# Reading a nanobody interface on a DUF2624 protein

A helix-borne tyrosine, flanked by methionines, an isoleucine and basic residues, marks this site on a DUF2624 domain-containing protein from Bacillus sp. M6-12. The binder is a 118-residue nanobody, numbered sequentially along its chain. All structures and outcomes here are computed, and no experiment supports them.

Target: MPFCKETGLGSFPFPNFLLFQFTAKQLSHMLKKRRDRMKLYEMMINHKLNRIQAGELKEIARQYGISIEYSQAEKISKILNGKNINIFDKRQRDGVIKQVSIILGNETAAQIESIFLSLTNT

Starting binder: QVQLQESGGGLVQPGGSLRLSCAASGSTLGIIVMGWYRQVPGKERELVATIFFDGMTFFADSARGRFTISRGNAKNTVYLQMNNLKPEDTAVYYCWSDTFSRGFQETWGQGTQVTVSS

Predicted starting complex, target first:
């Protein structure tokens, strides 16, 4: 697999992240520069969302004070899995939040978006 | 703000094992990665192992196959299991964490000495 040759991690196509393996040396270099570190963490979050299981989603939500049913978490995981969503892109995020509001209701969906924006300073 | 509390360092003979522990406290919900660096006097700190919030792990080549990194049930404690230790593993080991937030708030432990010697 070729190593990434881009100037920043934000230019990675999301499907191609699954084909890269970073050495610890490459990871260490990315962690030293603020811009590269930010993009690495965004990539990690997007990668997790693309693969998130319902049980994991339910537990993460609980840790942030949001109680959801397993069946609701299953529906949300299907919105996220395999879709190559960049949650840091506002248009894509708005689409996800709209779908989440259909499942969880507007108040809970707004709460989820608020928590995301607060944690990521977006 | 995050505080890190390390334990588990010490003196061990070549071929032996040690288990390092790092407990995070404080504002831990934003932690995206925890891990271990090590430093030999006169050299830069080097990454040994990391574990991301999603469970993904990375290891230095020198650690691969001998060390494992894991998270405790409460998720705020990380363990580095070090097996088949060699004299070249002698270093101060630092627990490290980072948060995903504007400004990135890295936290370092105070370090724990690992000495591998006959």
């Amino acid at each position: 697999m070729p190593f990434c040759k881009e100037t920043g991690l934000g230019s990675f196509p999301f499907p191609n992240f699954l084909l890269f393996q970073f050495t610890a040396k490459q990871l260490s270099h990315m962690l030293k520069k603020r811009r590269d570190r930010m993009k690495l963490y965004e990539m990690m979050i997007n990668h997790k969302l693309n693969r998130i299981q319902a049980g994991e989603l339910k537990e993460i939500a609980r840790q942030y004070g949001i109680s959801i049913e397993y069946s609701q978490a299953e529906k949300i995981s299907k919105i996220l899995n395999g879709k190559n969503i960049n949650i840091f892109d506002k248009r894509q995020r708005d689409g996800v939040i709209k779908q989440v509001s259909i499942i969880l209701g507007n108040e809970t969906a707004a709460q989820i978006e608020s928590i995301f924006l607060s944690l990521t300073n977006t | 703000q995050v505080q890190l509390q390390e334990s588990g360092g010490g003196l061990v003979q070549p071929g032996g094992s040690l288990r390092l522990s790092c407990a995070a406290s404080g504002s831990t919900l934003g932690i995206i990665v925890m891990g271990w660096y090590r430093q030999v006097p006169g050299k830069e700190r080097e990454l040994v192992a990391t574990i991301f919030f999603d469970g993904m792990t990375f290891f230095a080549d020198s650690a691969r196959g001998r060390f494992t990194i894991s998270r405790g049930n409460a998720k705020n404690t990380v363990y580095l299991q070090m097996n088949n230790l060699k004299p070249e593993d002698t270093a101060v080991y630092y627990c490290w964490s980072d948060t995903f937030s504007r400004g990135f708030q890295e936290t370092w432990g105070q370090g724990t000495q690992v000495t591998v010697s006959s």

At the outset, the target's Tyr41 touches binder residues from all three CDR loops: Ile32 and Val33 in CDR1, Phe52 in CDR2, and Asp98, Phe100 and Phe104 in CDR3. Each candidate makes swaps in the parent sequence, meaning the best binder so far, and is compared with it.

## I32T + F59L

Does I32T + F59L make the binder less sticky?

Prediction: Yes, far less sticky. The binder's Ile32 rests against target Tyr41 and Ile45, while Phe59 in CDR2 only grazes target Ala24. The candidate has no reliable placement. Threonine offers less nonpolar surface, a plausible cost, but the two swaps cannot be separated.

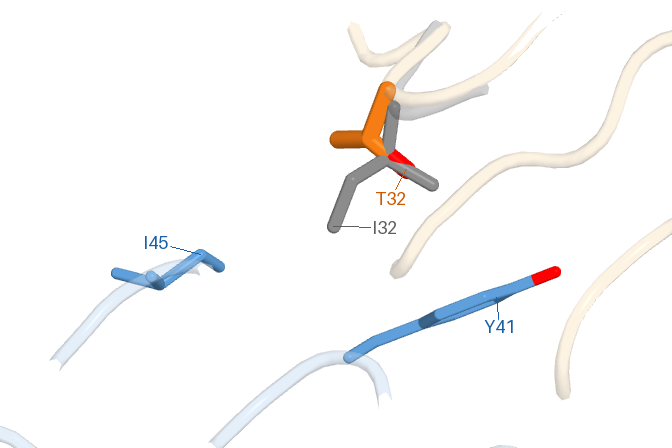
I32T on the parent's pose near target Tyr41 and Ile45, with the old side chain gray, the new one orange and target residues blue. The close-ups each come from a single predicted structure, whose polar contacts are dashed; a bond that most other predictions lack is treated as absent in the text.

## G30D + F53Q + G103H + F104M

Does G30D + F53Q + G103H + F104M give a better or a worse binder?

Prediction: A much worse binder. In the parent, CDR2's Phe53 lies against target Met44, Ile45 and Lys48, and Phe104 against Arg34, Arg37, Met38 and Tyr41. Both rings go, two flexible glycines gain side chains, and no dependable complex emerges. Any of these could contribute.

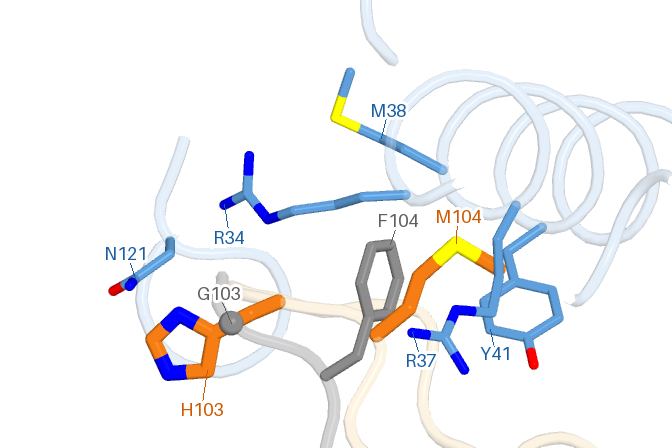
F104M and G103H on the parent's pose, near target Arg34, Arg37, Met38 and Tyr41.

## M56V

What verdict does M56V earn for binding the target?

Prediction: Unfavourable; binding goes down. Met56 in CDR2 only brushes target Phe17 and Met44. Valine meets target Asn16 instead, and the binder shifts, separating its Leu47 from target Leu27 and its Trp96 from Leu31. That displacement may matter more than methionine's faint contacts.

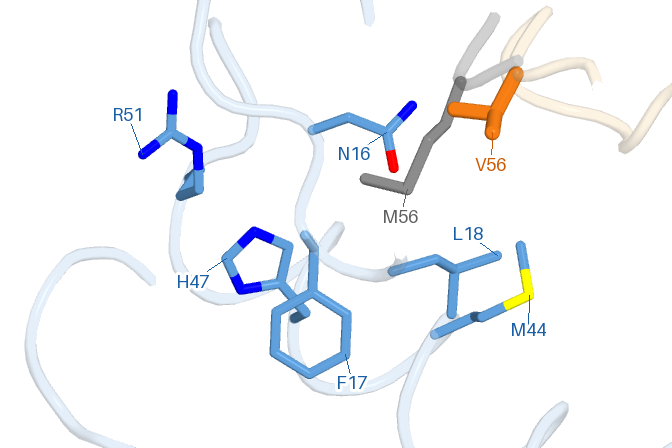
M56V with target Asn16, Phe17 and Met44.

## F53M

What happens to binding with F53M?

Prediction: Binding decreases sharply. The ring spans target Met44, Ile45 and Lys48, whereas methionine hardly reaches Met44. The binder moves and loses contacts with target Leu27 and Leu31. This lone swap suggests that hydrophobicity is not enough here: the broad, rigid ring probably helps seat the nanobody.

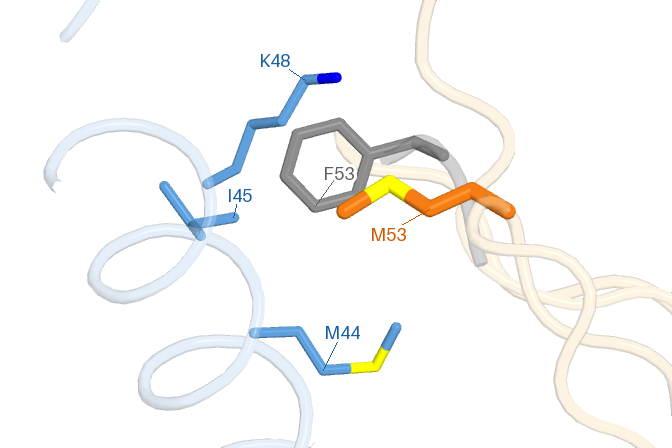
F53M with target Met44, Ile45 and Lys48.

## F53V + F104Y

Is F53V + F104Y worse at binding than the parent sequence?

Prediction: Yes, far worse. Valine keeps no lasting hold on the target. Tyr104 retains target Met38 and Tyr41 and makes a backbone hydrogen bond to Arg34, but the binder shifts. Losing Phe53 is the likely cause, given the F53M result.

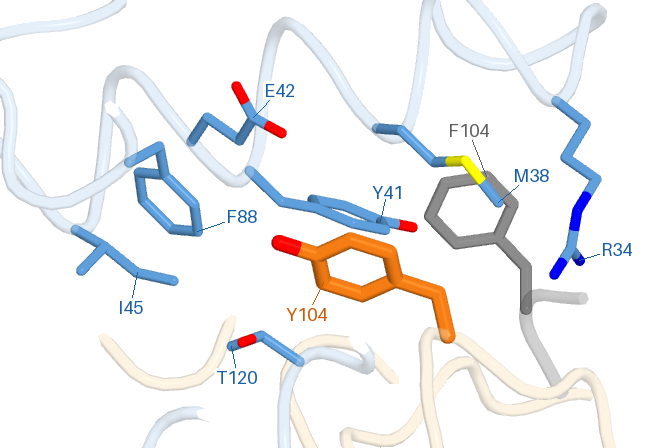
F104Y with target Arg34, Met38 and Tyr41.

## F58D + G103S

Does F58D + G103S enhance affinity over the parent sequence?

Prediction: No, affinity is diminished. Phe58 in CDR2 contacts target Phe22 and Leu27; aspartate keeps only Leu27. Position 103 trades a faint touch on target Arg34 for one on Asn121. Setting a charge against a nonpolar patch is probably costly, though the serine may contribute.

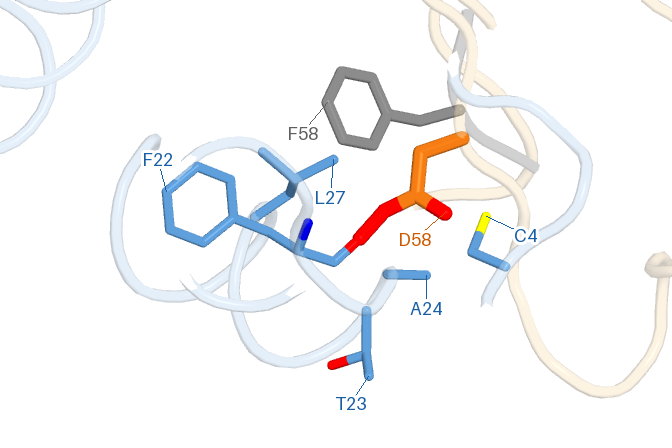
F58D with target Phe22, Ala24 and Leu27.

## I32W + V33I

Is the binder less sticky with I32W + V33I?

Prediction: No, about equally sticky. Tryptophan gives up target Ile45 but spreads over Leu31, Arg37, Leu40, Tyr41 and Met44, while position 33 moves from Tyr41 to Leu31. The binder's Phe52 and Asp98 both lose Tyr41, so gains and losses may cancel. The parent stays.

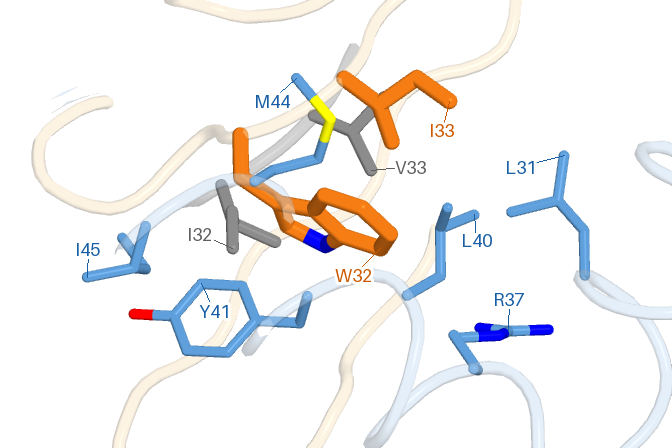
I32W and V33I with target Leu31, Arg37, Leu40, Tyr41, Met44 and Ile45.

## L29Y + I32K + W96L + F100M

Is the binder better or worse with L29Y + I32K + W96L + F100M?

Prediction: Much worse. The parent's Leu29 in CDR1 touches target Tyr64, Trp96 in CDR3 covers Leu31, and Phe100 reaches Tyr41, Glu42, Ile45, Phe88 and Thr120. The candidate finds no convincing position. Lysine in Ile32's nonpolar spot is one suspect among several.

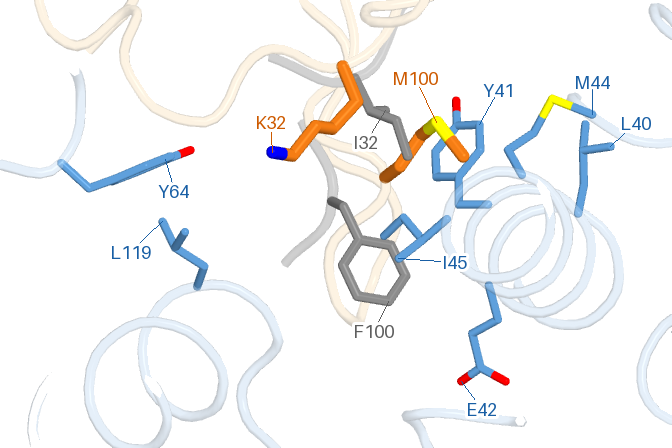
F100M and I32K on the parent's pose, near target Tyr41, Glu42, Met44 and Ile45.

## L29F + I32L + F53L + F104N

How does L29F + I32L + F53L + F104N rate for binding?

Prediction: Strongly unfavourable; binding goes down. The parent uses these positions against target Tyr64 and the helical face around Tyr41, but the candidate's placement is uncertain. The CDR1 swaps preserve nonpolar character; removing the Phe53 ring again could be enough to explain the drop.

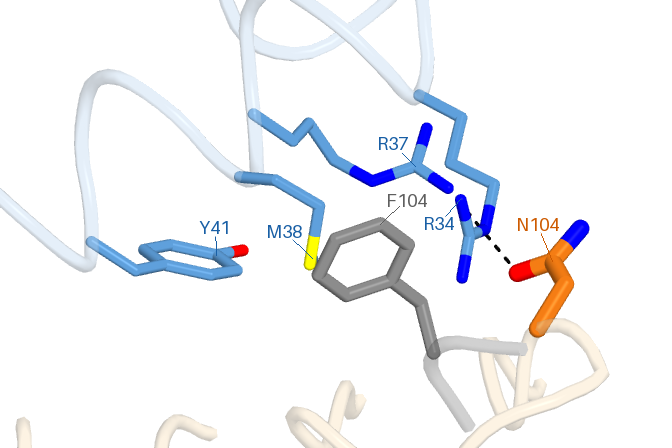
F104N with target Arg34, Arg37, Met38 and Tyr41.

## F100M + S101N

What does F100M + S101N do to binding?

Prediction: Binding increases. Methionine keeps target Ile45 and Thr120, a narrower footprint than the ring's, and asparagine skims Leu119 just as serine does. The binder's Arg102 lets go of target Asn121. A flexible side chain may fit better, but the contacts do not explain the gain. Both CDR3 swaps enter the parent sequence.

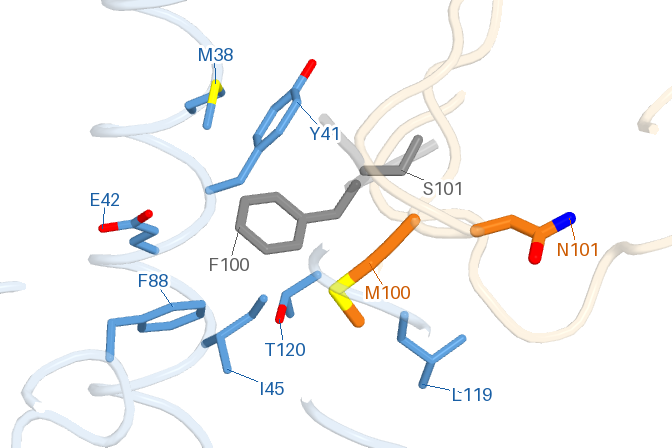
F100M and S101N with target Tyr41, Ile45, Phe88, Leu119 and Thr120.

## F58V

Does F58V bind worse than the parent sequence?

Prediction: No, it binds better. Valine keeps target Phe22 and Leu27 and adds Ala24. The binder's Thr50 now reaches target Leu27, and its Met56 reaches Phe20 and Phe22. A compact nonpolar side chain seems to let CDR2 settle closer. F58V is carried forward.

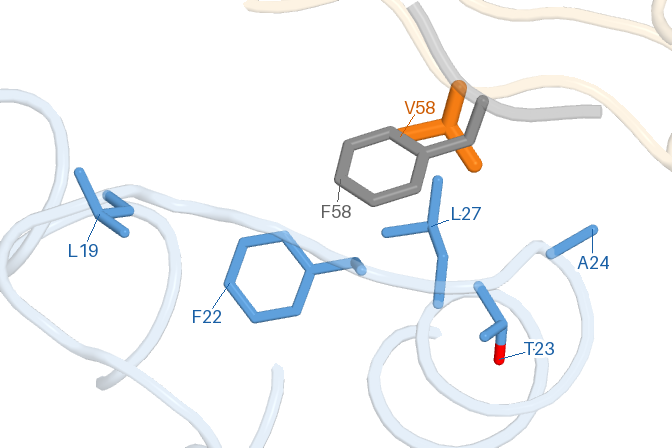
F58V with target Phe22, Ala24 and Leu27.

## L29Y + I32E

Is affinity enhanced by L29Y + I32E?

Prediction: No, it is greatly diminished. The parent's Leu29 now touches target Gln63 and Tyr64, with a backbone hydrogen bond to the latter. The candidate lacks a trustworthy pose. Glutamate beside target Tyr41 and Ile45 probably pays for burying its charge, although Tyr29 cannot be cleared.

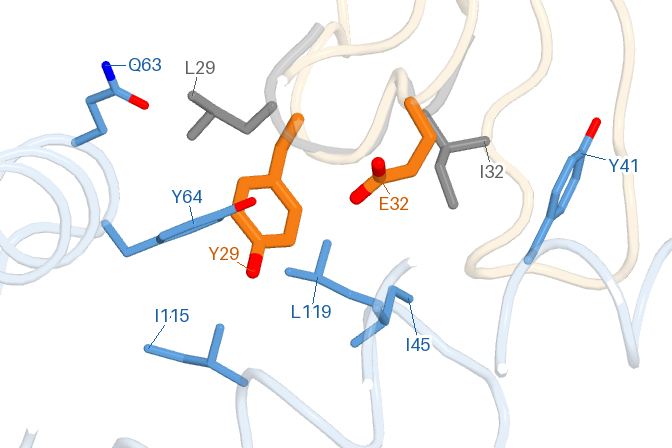
I32E and L29Y on the parent's pose, near target Tyr41, Ile45, Gln63 and Tyr64.

## L29W + E106Q

Does L29W + E106Q reduce stickiness toward the target?

Prediction: No, it stays about the same. Tryptophan lies against target Tyr64 and Leu119. In CDR3, glutamine gives up Glu106's salt bridge to target Arg37. That bridge appears dispensable, unless new contacts make up for it. The parent stays.

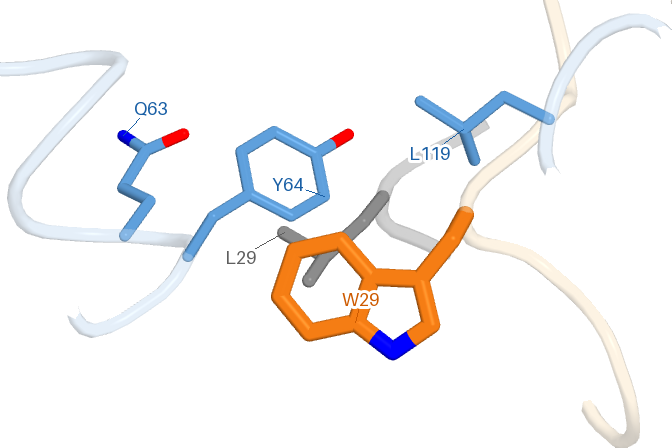
L29W with target Gln63, Tyr64 and Leu119.

## V58P + E106S

Does V58P + E106S make a better or a worse binder?

Prediction: Neither; it stays comparable. Proline keeps target Leu27 but loses Phe22 and Ala24, and serine replaces the Arg37 salt bridge with a hydrogen bond. Position 58 remains small and nonpolar, which may be sufficient. Neither swap is kept.

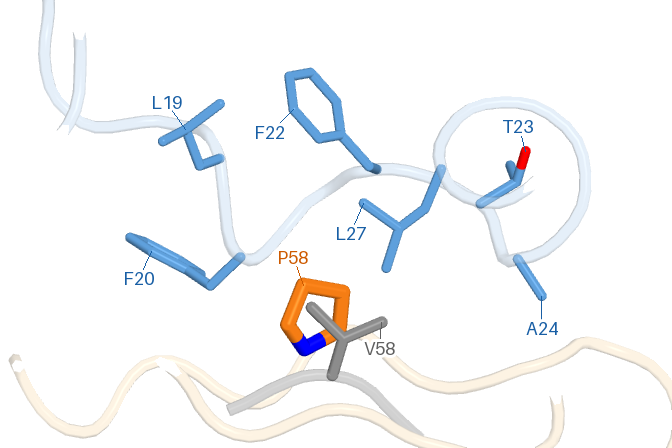
V58P with target Phe22, Ala24 and Leu27.

## V33W

What is the verdict on V33W for binding?

Prediction: Very unfavourable; binding goes down. Valine touches only target Tyr41, while tryptophan adds Leu31 and Met44. However, the binder shifts, pulling its Ile32 off target Ile45 and its Leu47 and Thr50 off Leu27. Isoleucine is tolerated here alongside I32W, so the indole probably exceeds the available room.

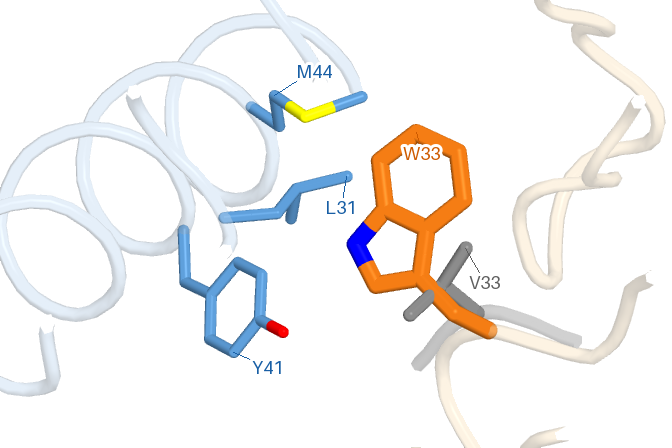
V33W with target Leu31, Tyr41 and Met44.

## L29M + M56Y + W96I + M100Y

How does binding respond to L29M + M56Y + W96I + M100Y?

Prediction: Binding decreases steeply. The nanobody docks differently, and its Met29 has no stable partner. Position 56 leaves target Phe20, Phe22 and Met44 for His47; position 96 leaves Leu31 for Leu40; position 100 leaves Tyr41, Phe88 and Thr120 for Met44 and Lys48. No single swap can be blamed.

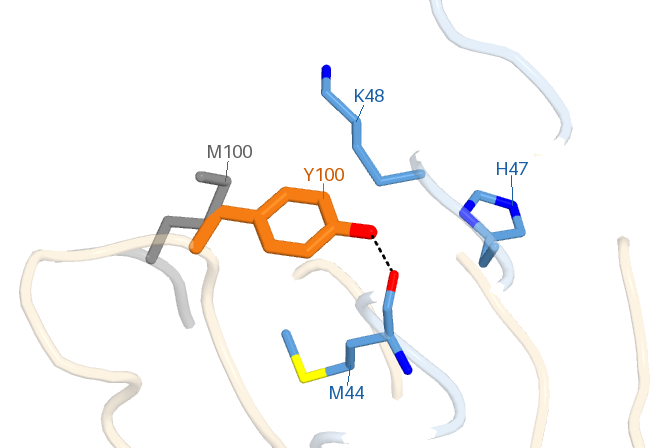
M100Y with target Met44, His47 and Lys48, the parent binder laid onto the new pose.

## L29V + G30A + I32P + D98R

Is L29V + G30A + I32P + D98R a weaker binder than the parent sequence?

Prediction: Yes, far weaker. The parent's Asp98 forms a salt bridge with target Arg37 and a hydrogen bond to Tyr41. The candidate has no well-defined pose. Arginine would face a like charge, and proline could distort CDR1, where the two milder swaps also fall. These effects remain entangled.

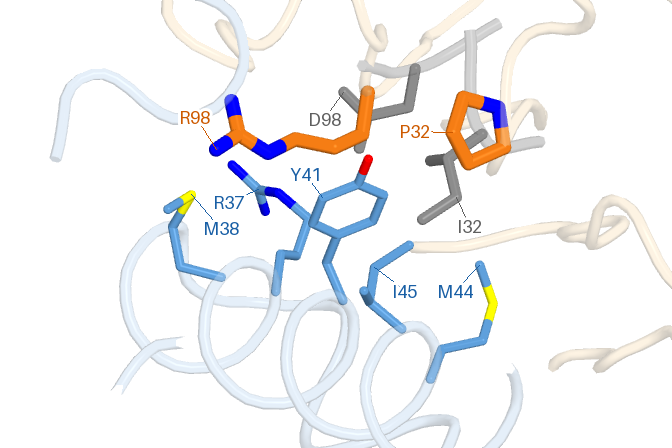
D98R and I32P with target Arg37, Tyr41 and Ile45.

## L29A + M56S + N101S + F104A

Does L29A + M56S + N101S + F104A raise affinity above the parent's?

Prediction: Yes, affinity is enhanced. Ala29 only grazes target Tyr64 and Leu119, and Ala104 gives up the ring's broad footprint, just brushing Arg34. Ser56 trades target Phe20, Phe22 and Met44 for Leu19, which the binder's Phe52 also reaches. Ser101, the starting residue restored, keeps the backbone-to-backbone hydrogen bond with target Leu119 and adds another to that backbone. Less bulk at the rim may let the centre settle, but no swap is isolated. All are carried forward.

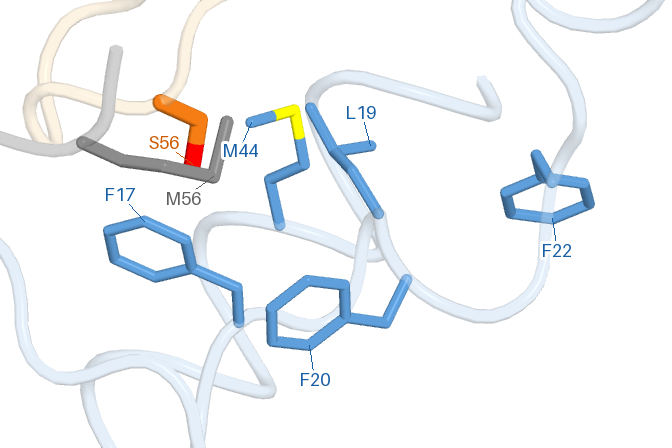
M56S with target Leu19, Phe20, Phe22 and Met44.

## R102K

Does R102K leave the binder less sticky?

Prediction: No, about equally sticky. Arginine and lysine both lean on target Asn121 from CDR3. Each is long and positively charged, so this contact seems not to need arginine's particular tip. The parent stays.

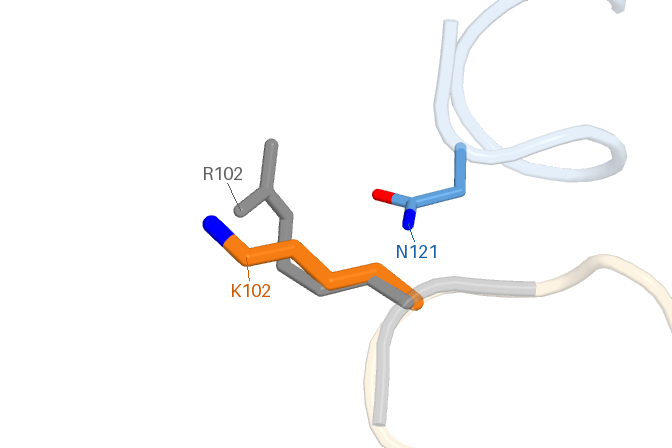
R102K with target Asn121.

## The resulting design

The best design is the L29A + M56S + N101S + F104A candidate. Relative to the start it carries L29A + M56S + F58V + F100M + F104A, and it is predicted to bind far better, with a confidently modelled interface.

Final binder: QVQLQESGGGLVQPGGSLRLSCAASGSTAGIIVMGWYRQVPGKERELVATIFFDGSTVFADSARGRFTISRGNAKNTVYLQMNNLKPEDTAVYYCWSDTMSRGAQETWGQGTQVTVSS

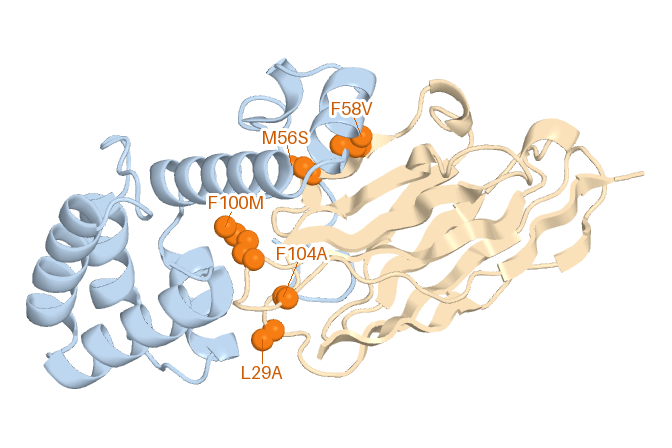
The final complex, with the target pale blue, the binder pale orange and side chains that differ from the start as orange spheres.

## What this target wants

The predictions favor a snug, mostly nonpolar cover over the target's Tyr41, Met44 and Ile45. On the binder, Phe53 has the clearest support, since every candidate replacing it fares far worse. Position 33 suits a modest aliphatic residue. Position 32 suits isoleucine, or tryptophan paired with Ile33; polar or charged residues there appear only in much poorer candidates.

Binder Phe52 and Trp96 extend the cover to target Leu19, Leu40 and Leu31, and Asp98 pairs with Arg37 and Tyr41, though none is tested alone. Position 58 favors a compact nonpolar residue against target Leu27. Met100 and Ser101 hold CDR3 against target Phe88, Leu119 and Thr120.

The rim appears more forgiving: small residues at binder positions 29, 56 and 104 do well together, although valine alone at 56 does not, and positions 102 and 106 tolerate the swaps tried. The predictions argue against losing the ring at 53, crowding 33, placing charge at 32 or 58, reversing it at 98, and adding contacts at the price of displacing the binder.